Predicted effects of sequence edits on a minibinder against a GyrI-like domain-containing protein from Actinomadura

The target is a GyrI-like domain-containing protein from Actinomadura.

Target sequence: MLAVSSLISRTTRLVIVDHGMFGFFDEGGRYPEVKTSDITWFAATNGEVLISAAQELVKPAMQFEHWDGEPDPPDAAAEREATFPFQVTHGTIGLNFIAAGSEPEVFRLPPGQYTVHLAAYHLTEVMQEVEGMYRQYDDYDNPNFTLRRDGLLGKELYIAQFWSRSA

Starting binder sequence: SRRDDPEGLKRAVEDVLARHGLTKGFTGHLMRKAIHDLEEGLNFMLAALKFLEQAHRVTKDPEIKEELREIIDEYSN

The two are predicted to dock like this:
Amino acid sequence: MLAVSSLISRTTRLVIVDHGMFGFFDEGGRYPEVKTSDITWFAATNGEVLISAAQELVKPAMQFEHWDGEPDPPDAAAEREATFPFQVTHGTIGLNFIAAGSEPEVFRLPPGQYTVHLAAYHLTEVMQEVEGMYRQYDDYDNPNFTLRRDGLLGKELYIAQFWSRSA
Amino acid sequence: SRRDDPEGLKRAVEDVLARHGLTKGFTGHLMRKAIHDLEEGLNFMLAALKFLEQAHRVTKDPEIKEELREIIDEYSN
Repeated sequence: MLAVSSLISRTTRLVIVDHGMFGFFDEGGRYPEVKTSDITWFAATNGEVLISAAQELVKPAMQFEHWDGEPDPPDAAAEREATFPFQVTHGTIGLNFIAAGSEPEVFRLPPGQYTVHLAAYHLTEVMQEVEGMYRQYDDYDNPNFTLRRDGLLGKELYIAQFWSRSA
Repeated sequence: SRRDDPEGLKRAVEDVLARHGLTKGFTGHLMRKAIHDLEEGLNFMLAALKFLEQAHRVTKDPEIKEELREIIDEYSN
């Protein structure tokens, strides 16, 4: 039987997308800013991550996970994924909503050096649904538009899994 | 390069909105979202171009679709 990593903690938040982006950061840390030229679907430094979201009509979900070691790949295939180092200086992660503000202390984990696996799900599906709505409806005021939009809440999903770097 | 000219892109998009009288609808809405991002300068150029691509994909007007294609191509290179 192979050793299996265990989930220690998990938190999920709906996020505000502003200027096509949202992100998360090492609260109270010192880190290089993400450069605009580095952004593809995301960009990261040792303490800041910015994500270029698929759409802005409805809030995506951002899920944070702390694992006791490298987690197994999820059952569902991610549309986007990347692995990168990340420093947690004071034990809290905040959310960055660009000009719309921030949400502090979203996720707690011990201070230290981490590996992060970031994965995104349902990007194409949500984007296609949103564009279908823009083609079908004339404005926001239709009750069926609102119902359909609300049904997409949190369906664009980002998961960041953190585990300690052993050296 | 045109990639470094958010004011030029903003003016091009404003011209399309004005010439076609796009005061309502999602095509015009997406184009105005792009203009809003461009008022923040180069840092949000990526977001503005994404809104314009979305407007291009959803608009039913072939003239606007062609004009958006031309503008997007000009400022993406």

Every structure and outcome below is computed, not measured: a structure prediction model's view of the interface, not an assay, decides how each variant compares with the parent, the best design so far.

Against the parent, Phe26→Glu made together with Glu40→Arg is predicted to leave a far poorer binder. Both positions are in the binder's helix 2. In the parent, Phe26 packs against the target's Tyr134, Tyr137, Asp138, Asp139, Tyr140 and Phe145, while Glu40 only grazes the target's His19. Neither new side chain is placed with confidence. Glutamate gives up the aromatic ring and brings negative charge towards two aspartates, which probably hurts, but the pair is not separated here. The parent stays as it was.

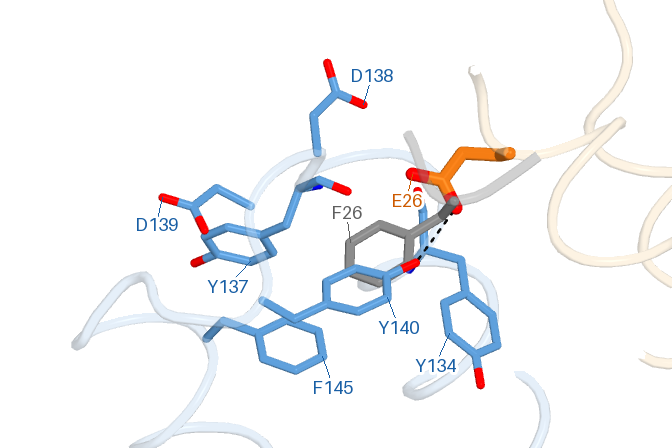
Close-up of Phe26→Glu, with the old side chain in gray, the new one in orange and the target's Tyr134, Tyr137, Asp138, Asp139, Tyr140 and Phe145 in blue. The close-ups each come from a single predicted structure, whose polar contacts are dashed; the text goes by what most predictions agree on, which may be fewer bonds.

With Met31→Ala in helix 2 and Ile64→Val in helix 4, predicted binding to the target rises. Neither position has a steady contact with the target, before or after, so the interface contacts do not explain the gain. Both edits trim a hydrophobic side chain, and any benefit presumably arises within the binder itself. Which of the two matters cannot be told from this variant. Both are carried forward, and the design with Ala31 and Val64 becomes the parent.

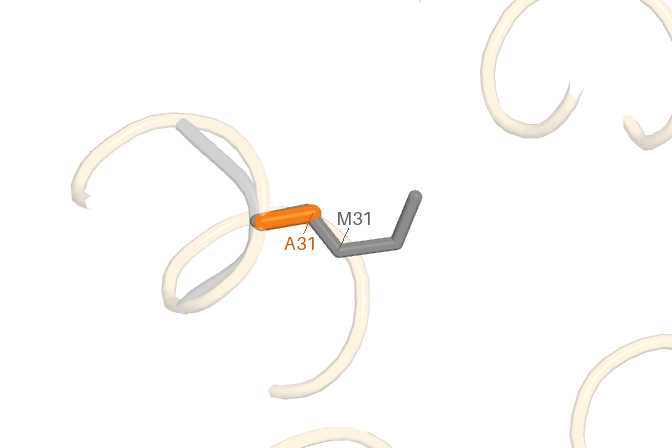
Close-up of Met31→Ala, where no target residue is close enough to be drawn.

Once Phe26→Met is made, the interaction with the target is predicted to be severely undermined. The parent's Phe26 lies among the target's Tyr134, Tyr137, Tyr140 and Phe145, with Asp138 and Asp139 alongside. The methionine has no confident placement there. It is hydrophobic, as phenylalanine is, but it lacks the flat aromatic ring, and that loss is the likely reason in so aromatic a setting. The edit is dropped and Phe26 remains.

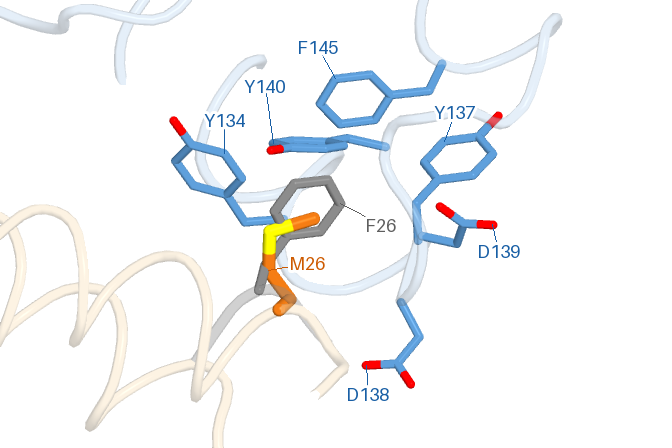
Close-up of Phe26→Met with the target's Tyr134, Tyr137, Asp138, Asp139, Tyr140 and Phe145.

The Val58→Gln variant shows much reduced predicted binding to the target. Val58, in helix 3 of the binder, packs against the target's Glu131, Tyr134 and Arg135. The model does not settle on a position for the glutamine. Valine is compact and hydrophobic, whereas glutamine is longer and polar, so the replacement probably gives up close packing without a dependable hydrogen bond in return. The parent keeps Val58.

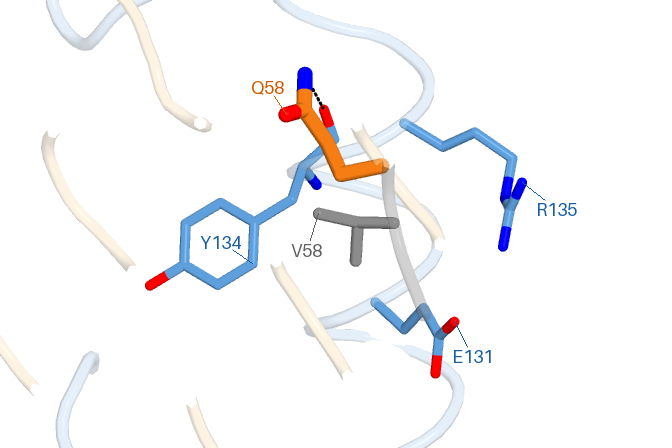
Close-up of Val58→Gln with the target's Glu131, Tyr134 and Arg135.

Against the parent, Asp37→Arg is predicted to leave a far poorer binder. Asp37, in helix 2, hydrogen-bonds to the target's His19 and also packs against it. The arginine that replaces it cannot be located reliably. The edit exchanges a short, negatively charged side chain for a long, positively charged one, and the likely cost is the interaction with His19. Asp37 is retained in the parent.

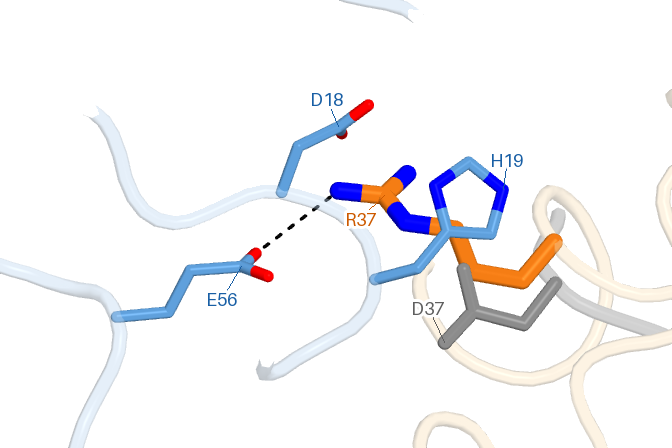
Close-up of Asp37→Arg with the target's Asp18, His19 and Glu56.

With Leu30→Phe in helix 2 and Ala47→Glu in helix 3, predicted binding to the target drops sharply. In the parent, Leu30 packs against the target's Tyr134 and Ala47 against the target's His19. Neither replacement is confidently positioned. Both are larger than the residues they replace, and the glutamate also adds charge, so crowding is a plausible cause. The variant does not show whether one edit or both do the damage. The parent is unchanged.

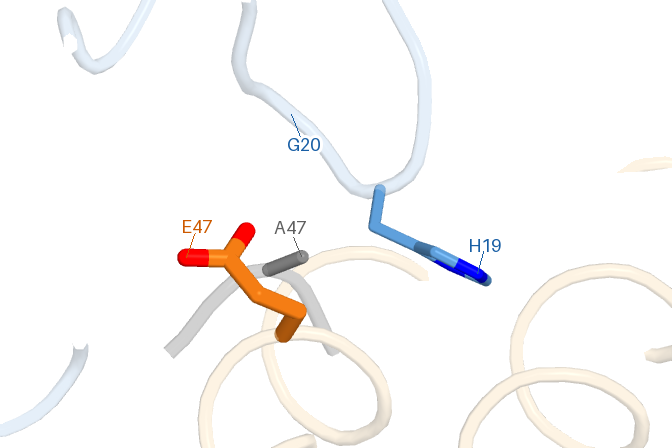
Close-up of Ala47→Glu with the target's His19 and Gly20.

Once Lys50→Leu is made, the interaction with the target is predicted to be severely undermined. The parent's Lys50, in helix 3, uses its side chain to hydrogen-bond both to the target's Ser52 and to the backbone of the target's Ala53. Leucine does no more than brush Ala53. The binder's Gln54 also loses its hydrogen bond to the target's Glu131. A hydrocarbon side chain cannot replace lysine's polar contacts, which probably accounts for much of the loss. Lys50 stays.

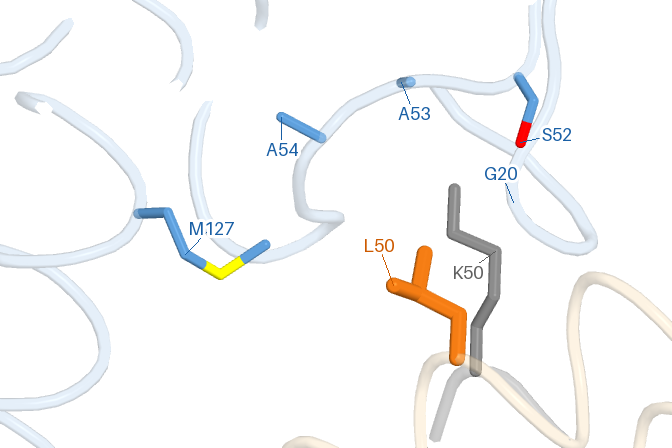
Close-up of Lys50→Leu with the target's Gly20, Ser52, Ala53, Ala54 and Met127.

The Asn43→Asp variant shows essentially unchanged predicted binding to the target. Position 43 is in a loop of the binder, where the parent's asparagine makes only slight contact with the target's Thr36. With aspartate, the binder's backbone at this position forms a hydrogen bond to Thr36. That extra bond brings no clear predicted benefit, and the new negative charge brings no clear penalty. The edit is not carried forward, so the parent keeps Asn43.

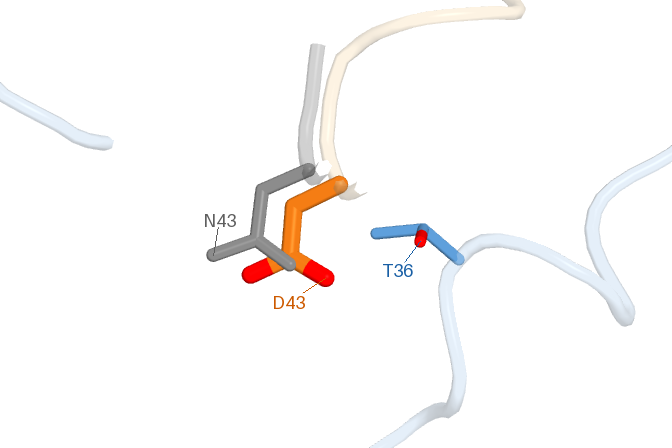
Close-up of Asn43→Asp with the target's Thr36.

Against the parent, Phe26→Trp is predicted to leave a far poorer binder. This time the new residue is well placed: Trp26 still packs against the target's Tyr134, Asp138, Asp139, Tyr140 and Phe145, and its side chain hydrogen-bonds to the backbone of Tyr137. Nearby, however, the binder's His29 loses both its hydrogen bond to the target's Tyr140 and its packing there. Tryptophan keeps the aromatic character but is bulkier, so a poorer fit is the likeliest explanation. Phe26 is kept again.

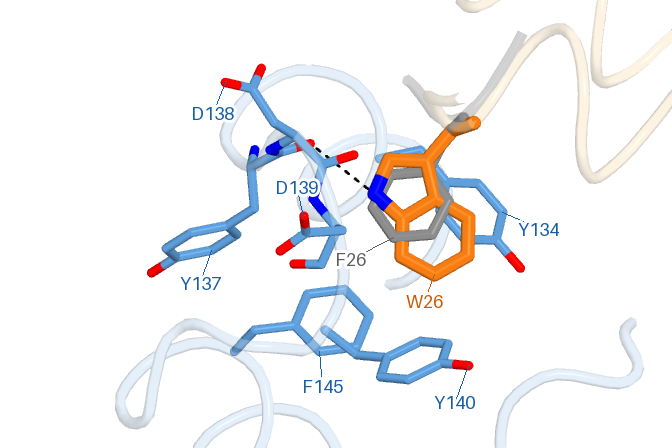
Close-up of Phe26→Trp with the target's Tyr134, Tyr137, Asp138, Asp139, Tyr140 and Phe145.

With Arg57→Lys, predicted binding to the target drops sharply. Arg57, in helix 3, packs against the target's Glu131, forms a salt bridge with it, and hydrogen-bonds through its own backbone to the target's Arg135. Lysine preserves every one of these contacts. What disappears is the contribution of the binder's Gln54, which no longer hydrogen-bonds to Glu131 or packs against Glu131 and Tyr134. Positive charge alone therefore seems insufficient at position 57, perhaps because lysine's different shape disturbs its surroundings. The parent retains Arg57.

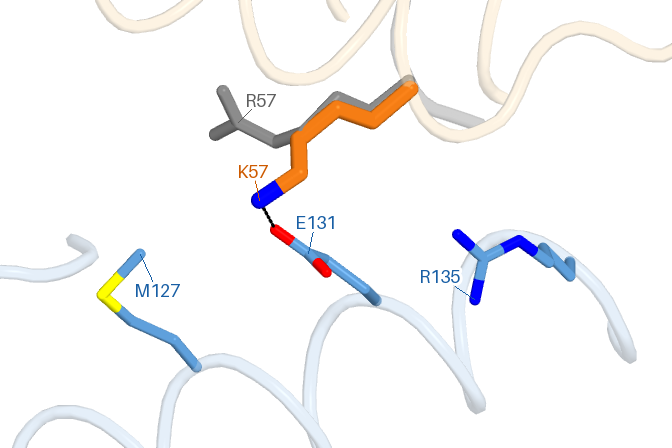
Close-up of Arg57→Lys with the target's Met127, Glu131 and Arg135.

Once Phe51→Asp is made, the interaction with the target is predicted to be severely undermined. Phe51, in helix 3, packs against the target's Glu56. The aspartate has no reliable placement. It removes a large hydrophobic surface and sets a negative charge near a negatively charged target residue, so repulsion is a reasonable explanation. Phe51 remains in the parent.

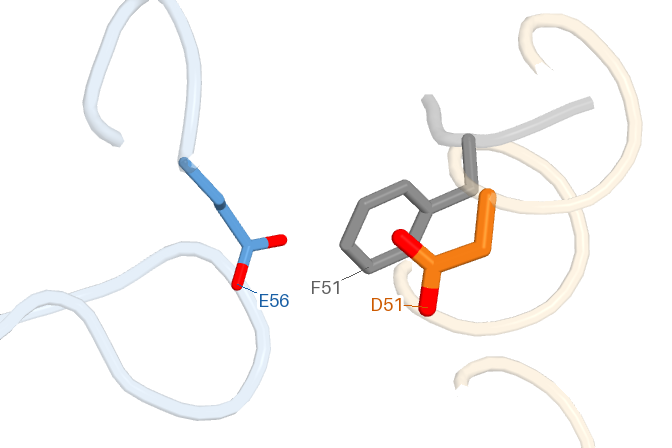
Close-up of Phe51→Asp with the target's Glu56.

The Lys33→Met variant shows essentially unchanged predicted binding to the target. In this parent, Lys33 of helix 2 barely reaches the target's Glu56, and the methionine has no steady contact at all. The binder's Gln54 also loses its packing against the target's Glu131 and Tyr134, though its hydrogen bond to Glu131 is not among the losses. Because Lys33 contributes so little here, removing its charge probably costs little. The parent keeps Lys33.

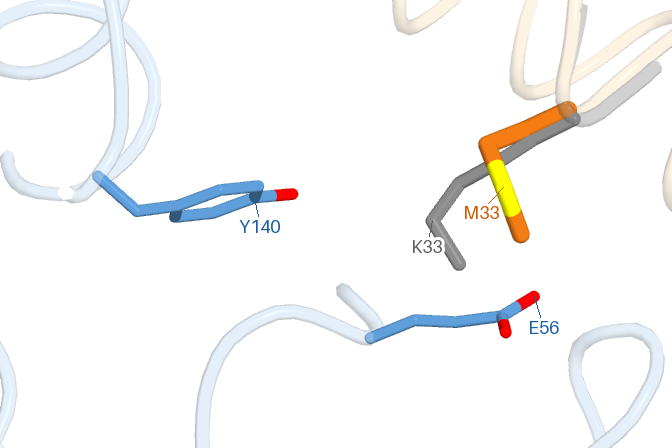
Close-up of Lys33→Met with the target's Glu56 and Tyr140.

Against the parent, His29→Met is predicted to leave a binder that is about as good. His29, in helix 2, hydrogen-bonds to the target's Tyr140 and packs against it. Met29 packs against the target's Tyr134 instead. One hydrophobic contact apparently compensates for the lost polar one. The result also suggests that losing His29's contacts does not by itself explain the poor showing of Trp26. The edit is not adopted, and His29 stays.

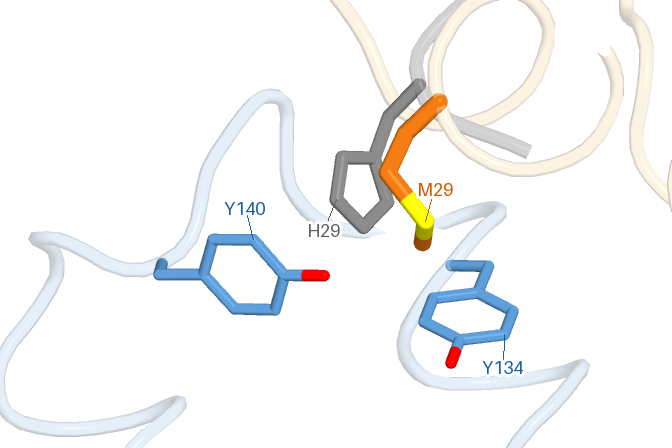
Close-up of His29→Met with the target's Tyr134 and Tyr140.

With Phe51→Lys, predicted binding to the target rises. The parent's Phe51 packs against the target's Glu56, and Lys51 forms a salt bridge with that same residue. Opposite charges attract, which is the probable source of the gain and is consistent with the poor result for aspartate here. There is some cost nearby: the binder's Asp37 now sits close to Glu56, a like charge, and no longer packs against the target's His19. Lys51 is carried forward into a new parent.

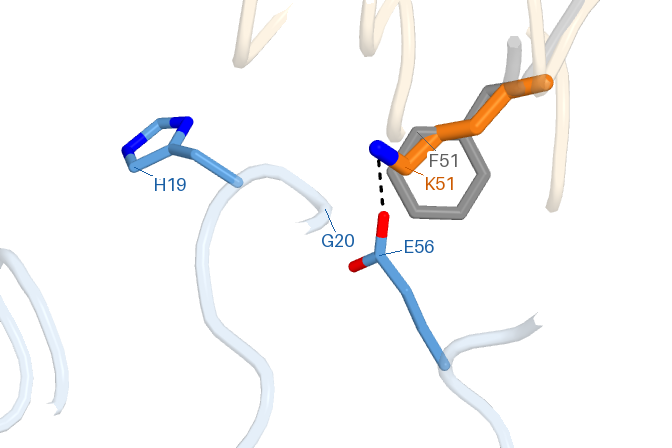
Close-up of Phe51→Lys with the target's His19, Gly20 and Glu56.

Once Asn43→Pro is made, the interaction with the target is predicted to be strengthened. In the current parent, the backbone of loop residue Asn43 hydrogen-bonds to the target's Thr36, and the backbone of Pro43 does the same. The listed contact is thus identical before and after, and does not explain the improvement. Aspartate at this position, tried in an earlier parent, made no clear difference. Pro43 is carried forward, giving a new parent.

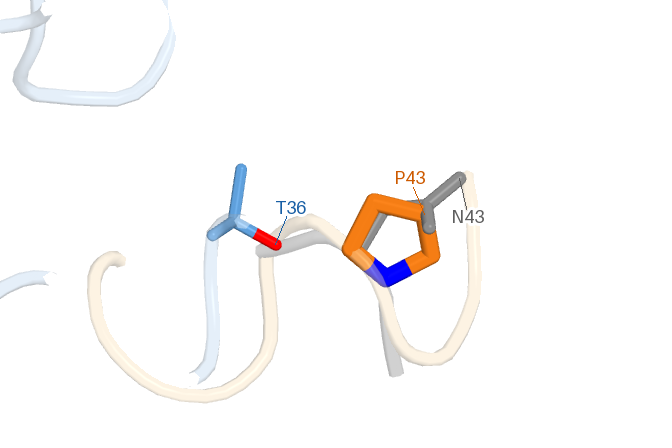
Close-up of Asn43→Pro with the target's Thr36.

The variant with Asp4→Asn and His56→Ser shows essentially unchanged predicted binding to the target. Asp4 is in a loop and His56 in helix 3 of the binder, and neither has a steady contact with the target before or after the edits. With no interface contact altered, a flat result is unsurprising, although opposing small effects could be hidden in the pair. The parent keeps Asp4 and His56.

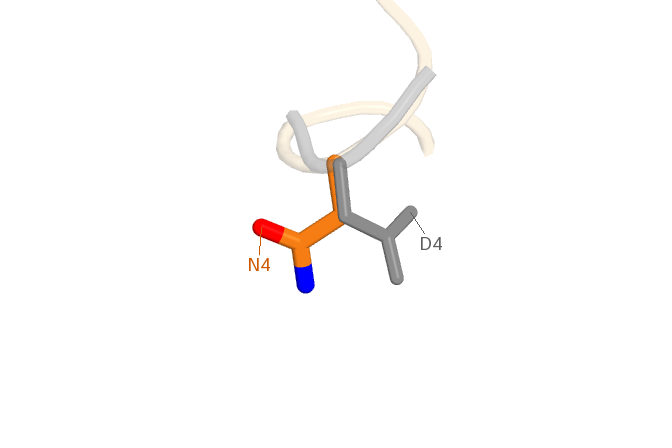
Close-up of Asp4→Asn, where no target residue is close enough to be drawn.

Against the parent, Phe44→Gln made together with Lys50→Ile is predicted to leave a far poorer binder. Loop residue Phe44 packs against the target's His19, Met21 and Ile98; Gln44 keeps the first two and touches Thr36 in place of Ile98. Ile50 has no steady contact, so lysine's hydrogen bonds to Ser52 and the Ala53 backbone are gone. The binder's His36 gains hydrogen bonds to the target's Asp18 and His19, but Asp37 loses its bond to His19, and Gln54 its contacts with Glu131. The loss of Lys50 probably contributes, as leucine there also did badly; the share due to Phe44 is unresolved. Both edits are dropped.

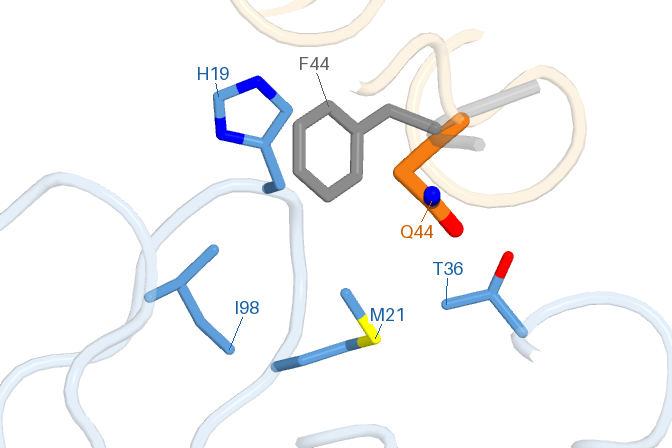
Close-up of Phe44→Gln with the target's His19, Met21, Thr36 and Ile98.

With Thr23→Lys in a loop and Ile71→Leu in helix 4, predicted binding to the target holds steady. None of the four side chains involved has a steady contact with the target. The added positive charge at position 23 apparently lies too far from the interface to matter. The parent is unchanged.

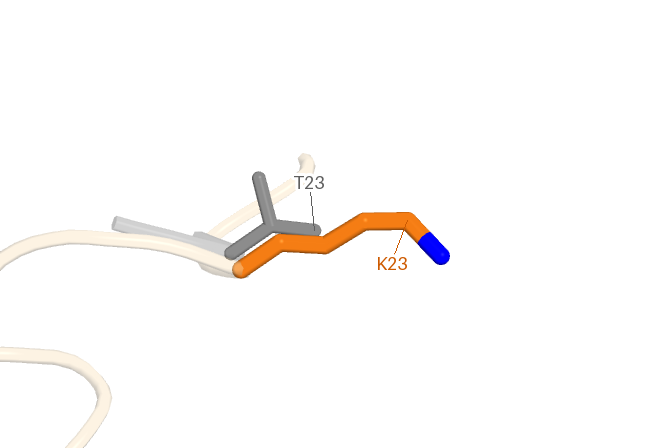
Close-up of Thr23→Lys, where no target residue is close enough to be drawn.

The best design overall is therefore the parent carrying Met31→Ala, Ile64→Val, Phe51→Lys and Asn43→Pro. It is predicted to be a far better binder than the starting design, and its modelled interface is confident.

Final binder sequence: SRRDDPEGLKRAVEDVLARHGLTKGFTGHLARKAIHDLEEGLPFMLAALKKLEQAHRVTKDPEVKEELREIIDEYSN

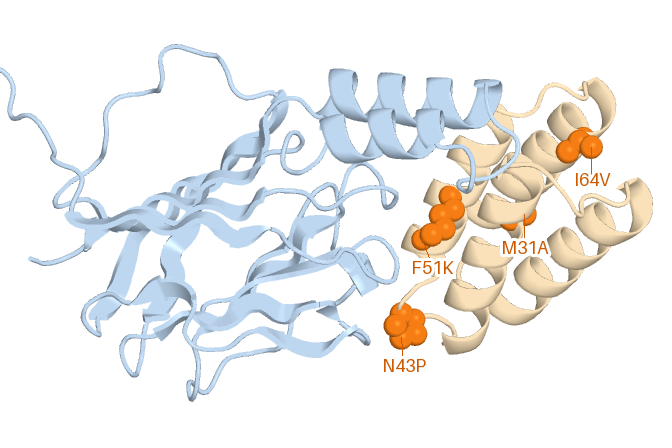
The whole final complex, with the target in pale blue, the binder in pale orange and the side chains that differ from the start shown as orange spheres.

Taken together, the predictions favor a binder that meets this target's aromatic patch, around Tyr134, Tyr137, Tyr140 and Phe145, with a phenylalanine at position 26: glutamate, methionine and tryptophan all fare far worse. They favor lysine at position 50, where a polar side chain reaches Ser52 and the Ala53 backbone, and lysine at position 51, where positive charge meets Glu56. Arginine is favored at position 57 even over lysine, valine at 58 over glutamine, and aspartate at 37, facing His19, over arginine. Gln54 is never edited itself, but its hydrogen bond to Glu131 is missing in several of the much poorer variants, so it looks worth protecting.

Other lessons are less certain. Phe44, Leu30 and Ala47 all touch the target, but each is changed only alongside another edit, so their individual importance stays open. Proline is favored at position 43 for reasons the contacts do not reveal, and the gain from Ala31 and Val64 belongs to the pair. Positions 29 and 33 tolerate methionine in the parent where it was tried. What the predictions advise against is negative charge at position 51 beside Glu56, hydrocarbon side chains in place of Lys50, and any replacement of Phe26 that loses its ring or enlarges it.